# Shaping a minibinder for a DarT domain-containing protein

The target, a DarT domain-containing protein from Gammaproteobacteria, or possibly one domain of it: MTVKDALLRKNISEVLHFTTNRGLVGALAARALLSRAQLPKEKLLEHVLHLNSQYRAEAQPYFDKQEHWLDFVNLSISAVNSRFFSISRRWHLHEDIWWTILSFDSVIATHDGVRFATTNNSYEHCERGHGEAGFEQLFKPSISCKGSWVVYRKNRPSNLPTCEQAEILYPRSLSIDYLRKVYVANTEAQDIVVGWLEEFDVKDVHAVVEPSKFEGIPNR

The starting binder, 65 residues long: MTLEEIAEQAPHGEPFDVLEILQEYMDENEDKMTPEEIKEAEKIAVFLMFMLGMITPNDFEEMVK

A model of the two together, with the target as the first chain:
Amino acid sequence: MTVKDALLRKNISEVLHFTTNRGLVGALAARALLSRAQLPKEKLLEHVLHLNSQYRAEAQPYFDKQEHWLDFVNLSISAVNSRFFSISRRWHLHEDIWWTILSFDSVIATHDGVRFATTNNSYEHCERGHGEAGFEQLFKPSISCKGSWVVYRKNRPSNLPTCEQAEILYPRSLSIDYLRKVYVANTEAQDIVVGWLEEFDVKDVHAVVEPSKFEGIPNR
Amino acid sequence: MTLEEIAEQAPHGEPFDVLEILQEYMDENEDKMTPEEIKEAEKIAVFLMFMLGMITPNDFEEMVK
Repeated sequence: MTVKDALLRKNISEVLHFTTNRGLVGALAARALLSRAQLPKEKLLEHVLHLNSQYRAEAQPYFDKQEHWLDFVNLSISAVNSRFFSISRRWHLHEDIWWTILSFDSVIATHDGVRFATTNNSYEHCERGHGEAGFEQLFKPSISCKGSWVVYRKNRPSNLPTCEQAEILYPRSLSIDYLRKVYVANTEAQDIVVGWLEEFDVKDVHAVVEPSKFEGIPNR
Repeated sequence: MTLEEIAEQAPHGEPFDVLEILQEYMDENEDKMTPEEIKEAEKIAVFLMFMLGMITPNDFEEMVK
């Protein structure tokens, strides 16, 4: 059994990442979603120092503990992580920010170096794996998250992992060659995205108005 | 707890837990906060979201401008 066989059997056609309109332009310009490790350390340190480093001990020991996961792009399977998105959409610094959902061909789950996390990768009981066996772990009848919290699959559709916070971890950067759709909430955003796709010469990608996609399909 | 205390926890605590505390703080206090205090809270949130992998480097750079 392979990851490809599992994707077909579970009817999983897409892997998602939400980003802002500005993050989308950045991804089109770079022709990839970049991992966190590709941010120059100087820019991150400037942000930390600006927030008054006297009261914020350097986060370096915490970064060191999580360092190798910074080399990965975080993605969700078939639906956005609704908990992450509800938090993210609350926090933006500019009035002209709007959200997009990037939909990649699920074939990327078969690529070398891809890892699977059963829940939020920061959670105490998160299990990670690779290959078909690691992928199948995301669909178990129950997933332990943190403390005594357990998420149960119940009658959740086959294309959704048991925990809504399950992740595909893609190494280094994810090429937009695998991008297939950009979900947006309205036709004005759709028109803008179509223009950007043309401007950046990005082919075989459709801007799709689907406001319900932004709700996710929670399971807690 | 105060915004300063939450900011102090950001580099030390579990990032998702601190982010949830910050959201509760905002739910309680946002209508009483200055624009500068709201901006400081947003910068703390952006840092935590970045560390959690919720946003990309491009999102981070745009959000902190």

The binder's helices 2 and 3 meet a hydrophobic patch formed by target Phe84, Ile87 and Trp91, bordered by Arg83 and Arg90. Helices 3 and 4 cover target Leu39, Leu44 and His47. Helix 4 also reaches target His17 and Thr19, while helix 1 lies beside target Tyr55.

All structures and binding effects here come from calculation, not experiment. Each variant mutates the baseline, meaning the best binder so far.

## The flanking helices

What happens with Ala7 to Arg and Pro57 to Val?

Prediction: Binding is essentially unchanged, and the baseline stays. Arg7, like alanine, only grazes target Tyr55. Val57 keeps proline's packing against target Leu34, Arg36 and Leu39 but loses Ser35, suggesting that another compact nonpolar residue can serve here.

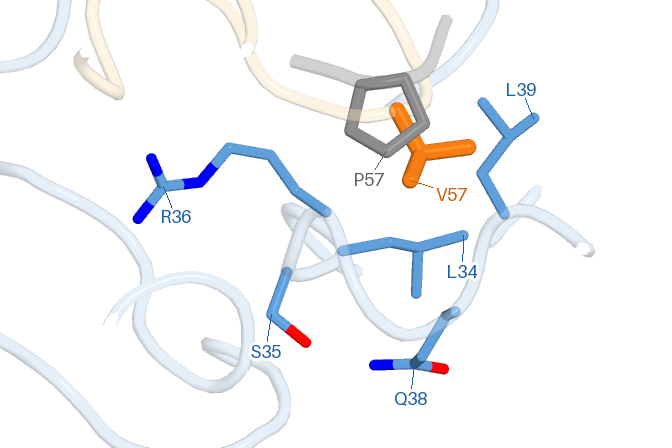
Pro57 to Val beside target Leu34, Arg36 and Leu39, with the old side chain gray, the new one orange and target residues blue. Here and below, any dashes link polar atoms that lie close in one sampled model; the discussion ignores those that don't recur across predictions.

How does the binder fare with Pro11 to Ile and Lys43 to Gly?

Prediction: The calculation favors the pair, and both mutations enter the baseline. Pro11 only brushes the target, whereas Ile11 rests against its Tyr55, Glu58 and Ala59. In helix 3, Gly43 gives up lysine's packing with target His47 and Leu51 and a backbone hydrogen bond to His47. Isoleucine's added nonpolar contact may outweigh that loss, but neither mutation is tested alone.

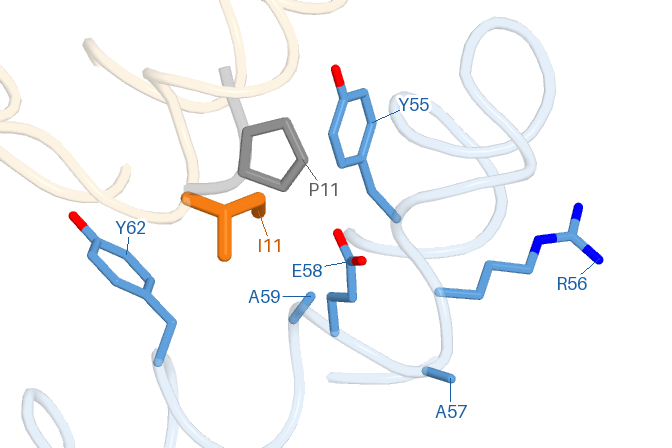
Pro11 to Ile, with target Tyr55, Glu58, Ala59 and Tyr62.

Does shortening Glu8 to Asp matter?

Prediction: The effect is neutral, so Glu8 stays. Aspartate loses the packing against target Tyr55 and sits near the likewise negative Glu58, changes this part of helix 1 appears to tolerate.

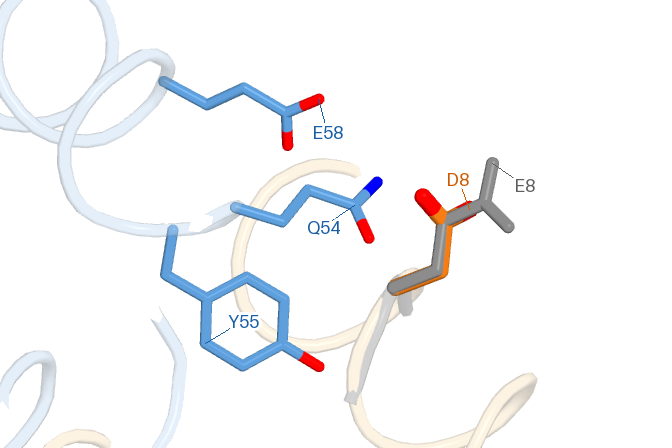
Glu8 to Asp near target Tyr55 and Glu58.

## From helix 3 into helix 4

What follows from Met49 to Tyr together with Gly53 to His?

Prediction: This variant is far less likely to bind, by the model, and is dropped. In the baseline, Met49 lies against target Trp91, and the loop residue Gly53 skims target Arg36 and Asn74. The variant cannot be placed reliably, so its contacts are unknown. Crowding by the new rings is only a possibility.

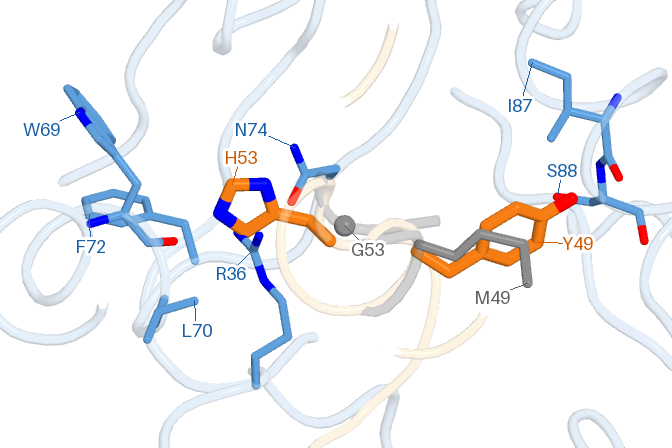
Met49 to Tyr and Gly53 to His, overlaid on the baseline's pose, with target Arg36, Asn74, Ile87 and Ser88.

What about Ala45 to Leu with Asp59 to Ala?

Prediction: The effect is negative, and neither is kept. Leu45 still meets target Trp91, but binder Leu22 loses its contact with that ring. Ala59 cannot make aspartate's hydrogen bond to target Thr19. Either loss could contribute.

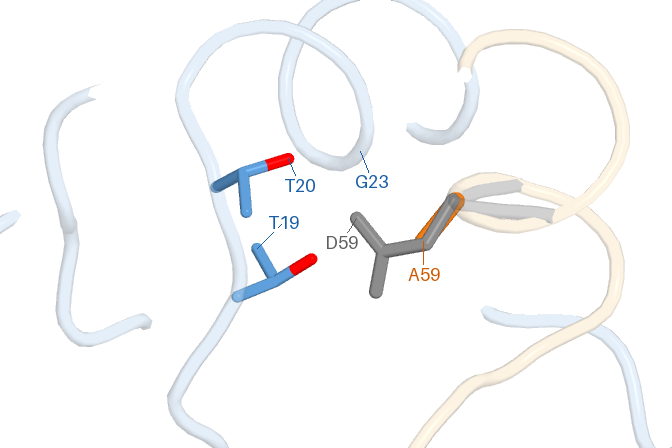
Asp59 to Ala beside target Thr19, Thr20 and Gly23.

How do Thr56 to His and Asp59 to Val affect binding?

Prediction: The calculation strongly disfavors them, leaving the baseline intact. Thr56 lightly touches target His17 and Leu34, while His56 settles against Leu33, and neighboring binder Pro57 loses target Ser35 and Arg36. Val59 forfeits the hydrogen bond to target Thr19. Both nonpolar replacements at 59 thus accompany a decline, hinting that a polar group belongs there.

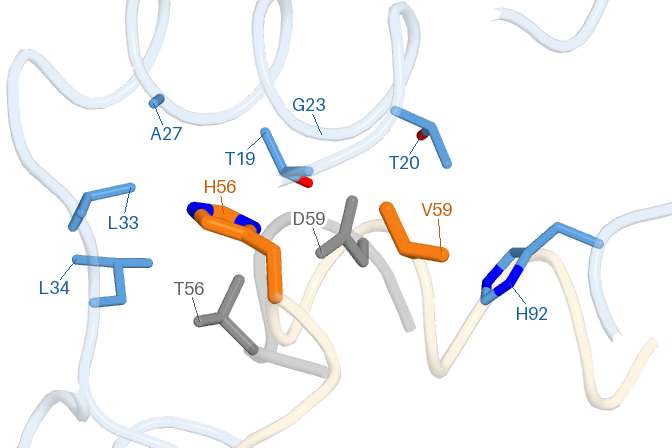
Thr56 to His and Asp59 to Val, with target Thr19, Leu33 and Leu34.

## Around target Ile87 and Trp91

What comes of Phe16 to Met and Glu42 to Arg?

Prediction: Tighter binding is expected, and both are carried forward. Flexible Met16 covers the same target residues as phenylalanine: Arg83, Phe84, Ile87 and Tyr123. Arg42 loses glutamate's contact with target Leu93 but stays against Trp91 and hydrogen-bonds to its backbone. Binder Gln23 also gains packing and a hydrogen bond with that tryptophan. Closer engagement of Trp91 may explain the gain, though the mutations' shares cannot be separated.

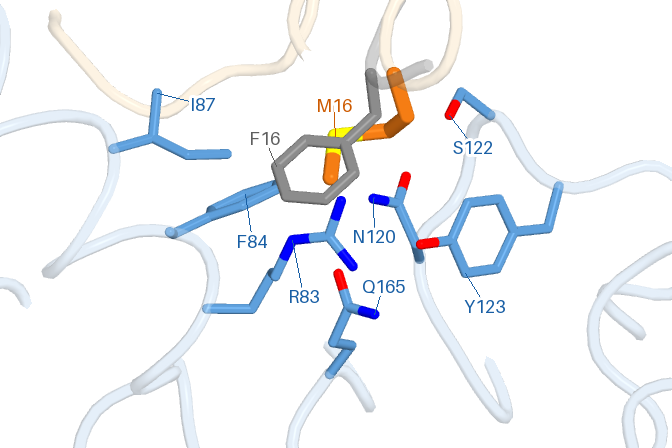
Phe16 to Met among target Arg83, Phe84, Ile87 and Tyr123.

Do Glu8 to Met and Met54 to Leu shift the balance?

Prediction: The model sees little difference, and neither is adopted. Met8 keeps target Tyr55 and adds Glu58. In the loop, Leu54 touches target Phe84 and Ile87 as methionine does, so either hydrophobic side chain seems adequate.

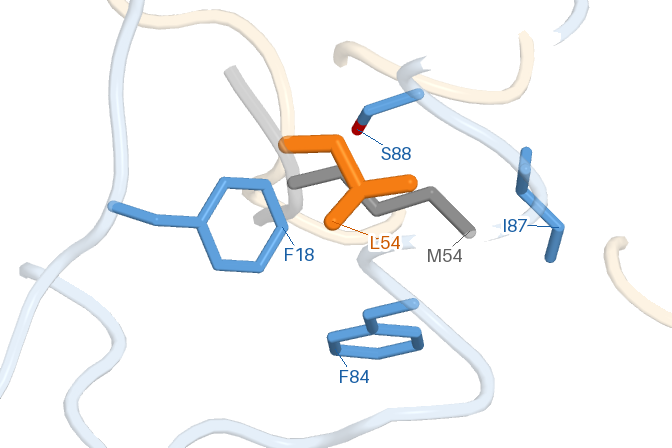
Met54 to Leu beside target Phe84 and Ile87.

What is the effect of Glu8 to Arg with Ala45 to Ser?

Prediction: The variant is predicted to bind more weakly and is set aside. Arg8 retains the contact with target Tyr55. Ser45 adds a hydrogen bond to target Trp91, but binder Gln23 and Arg42 lose theirs to that residue. A new polar contact may therefore come at its neighbors' expense.

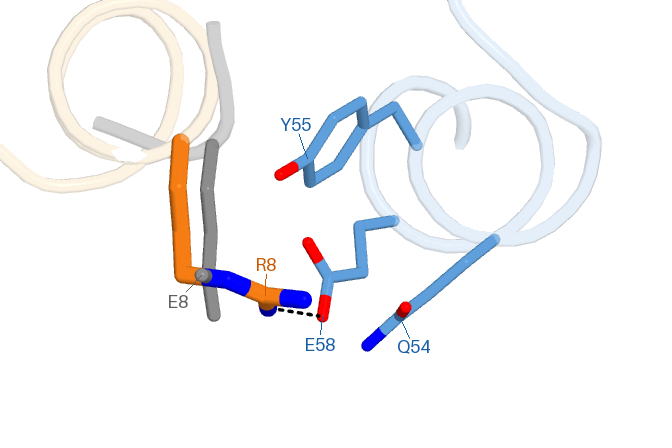
Glu8 to Arg near target Gln54, Tyr55 and Glu58.

And Ala45 to Val on its own?

Prediction: The effect is strongly negative, so alanine stays. Valine still touches target Trp91, but binder Leu22 and Met49 lose their packing there, and Arg42 loses its hydrogen bond. Leucine, serine and valine at 45 all accompany lost Trp91 contacts, suggesting a snug space suited to a methyl group. Valine's branching near the backbone also suits helices poorly.

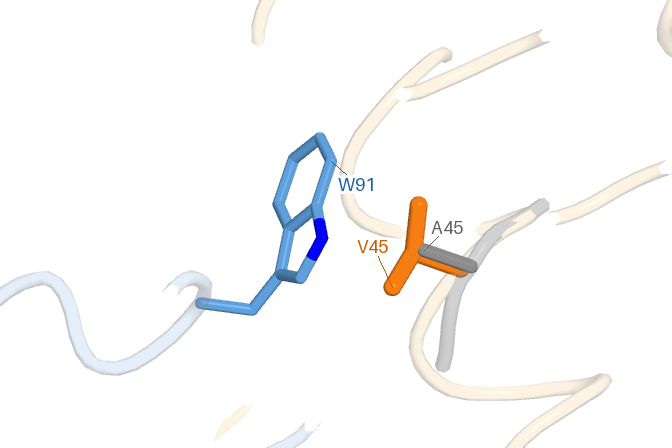
Ala45 to Val next to target Trp91.

How does helix 2 respond to Gln23 to Trp and Glu30 to Trp?

Prediction: Binding becomes less likely, by the model, and the baseline holds. Trp23 keeps glutamine's packing with target Arg90 and Trp91 but lacks its hydrogen bond to Trp91. Glu30's faint contact with target Arg90 gives way to no lasting contact, and that arginine's salt bridge moves from binder Asp27 to Glu20. The added bulk apparently buys little.

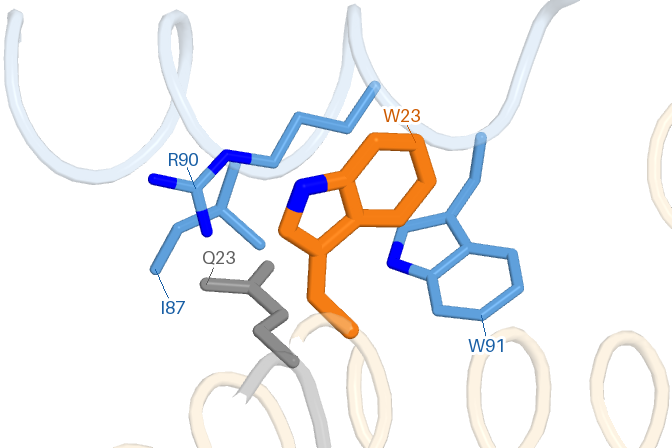
Gln23 to Trp, with target Ile87, Arg90 and Trp91.

## Hydrophobic patches and their polar borders

Does Phe60 to His change anything?

Prediction: Binding is about as likely as before, and Phe60 remains. Phenylalanine spans target Leu39, Leu44 and His47, while the smaller, more polar histidine retains only Leu39. The contacts do not explain this tolerance.

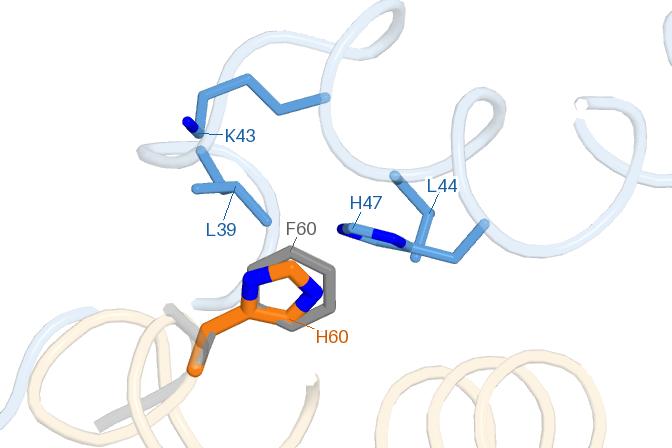
Phe60 to His beside target Leu39, Leu44 and His47.

What do Glu4 to Val and Gln23 to Met bring?

Prediction: Much weaker binding is expected, and both are discarded. Val4 loses glutamate's light touch on target Asn52 and Tyr55. Met23 preserves the packing with target Arg90 and Trp91, and its backbone hydrogen-bonds to Arg90, but the bonds from binder positions 23 and 42 to Trp91 vanish. This again suggests a role for glutamine's amide, without isolating it.

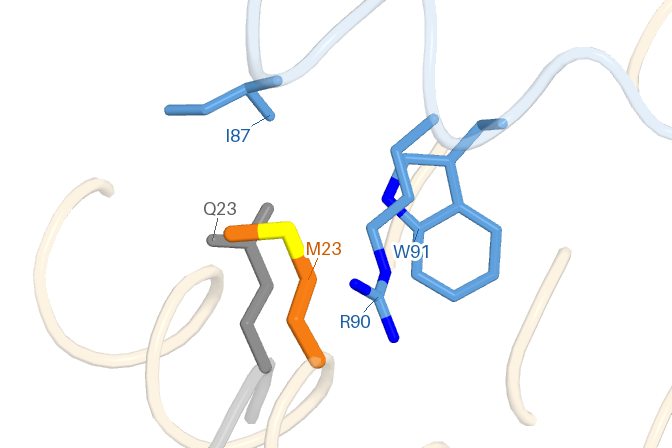
Gln23 to Met near target Ile87, Arg90 and Trp91.

Where do Arg42 to Ile and Leu52 to Tyr lead?

Prediction: The pair is heavily disfavored by the calculation and is not kept. Ile42 trades arginine's packing and hydrogen bond with target Trp91 for contact with Leu93. Leu52 sits loosely near target Arg36, Phe84 and Ser122, whereas Tyr52 presses against Tyr62 and Ser122 and hydrogen-bonds to Tyr62. The cost may lie in leaving Trp91, accommodating the ring, or both.

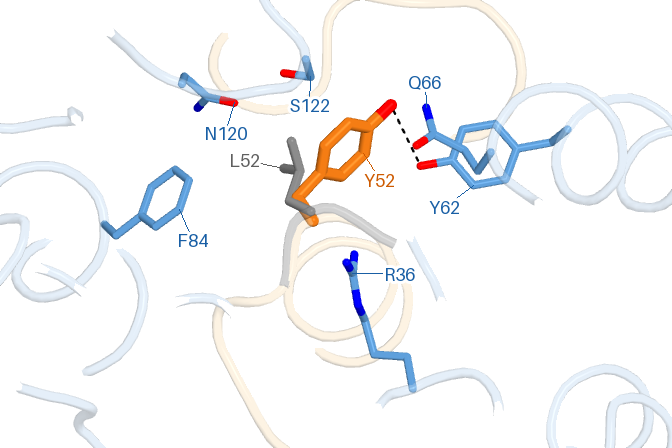
Leu52 to Tyr among target Arg36, Tyr62, Phe84 and Ser122.

What does lengthening Asp59 to Glu do?

Prediction: The effect is positive, and Glu59 joins the baseline. It gives up aspartate's packing with target Gly23 but hydrogen-bonds to His17 as well as Thr19. Binder Asn58 also gains a hydrogen bond to the backbone of target Gly23. The extra methylene probably helps the carboxylate reach polar partners that alanine and valine cannot engage.

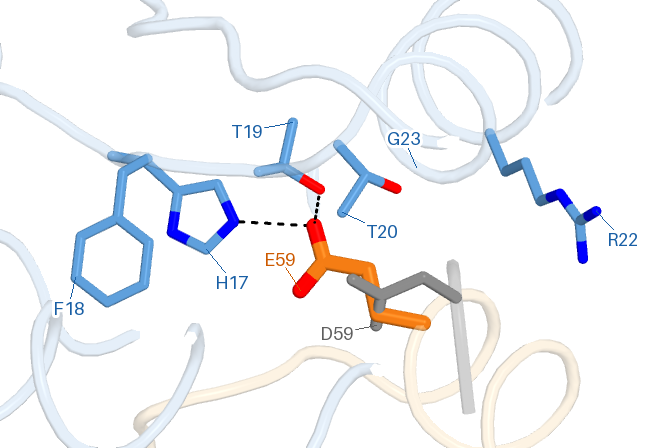
Asp59 to Glu, with target His17, Thr19 and Gly23.

## The whole interface

The best design combines Pro11 to Ile, Phe16 to Met, Glu42 to Arg, Lys43 to Gly and Asp59 to Glu. By the model, it is far more likely to bind than the starting design, and its interface is predicted with confidence.

Its sequence: MTLEEIAEQAIHGEPMDVLEILQEYMDENEDKMTPEEIKEARGIAVFLMFMLGMITPNEFEEMVK

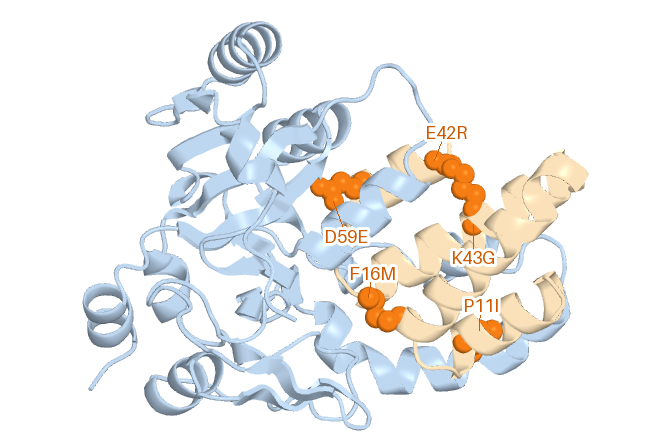
The final complex, with the target pale blue, the binder pale orange and the mutated side chains as orange spheres.

Around target Trp91, the predictions favor a small alanine at binder position 45, surrounded by hydrophobic Leu22, Met26 and Met49. Paired mutations also support polar Gln23 and long Arg42, although Arg42's hydrogen bond is absent from the final model. At 59, they favor a carboxylate long enough to reach target His17 and Thr19.

Nonpolar side chains supply much of the remaining modelled interface: binder Met16 and Met54 at target Ile87, Ile11 at target Ala59 and Tyr62, and the unmutated Phe47 and Phe50 at target Leu44. Binder positions 7, 8, 54, 57 and 60 appear to allow some variation.

The calculations argue most directly against valine at 45. Less directly, they discourage nonpolar replacements at 23, 42 and 59, and new rings at 49, 52, 53 and 56.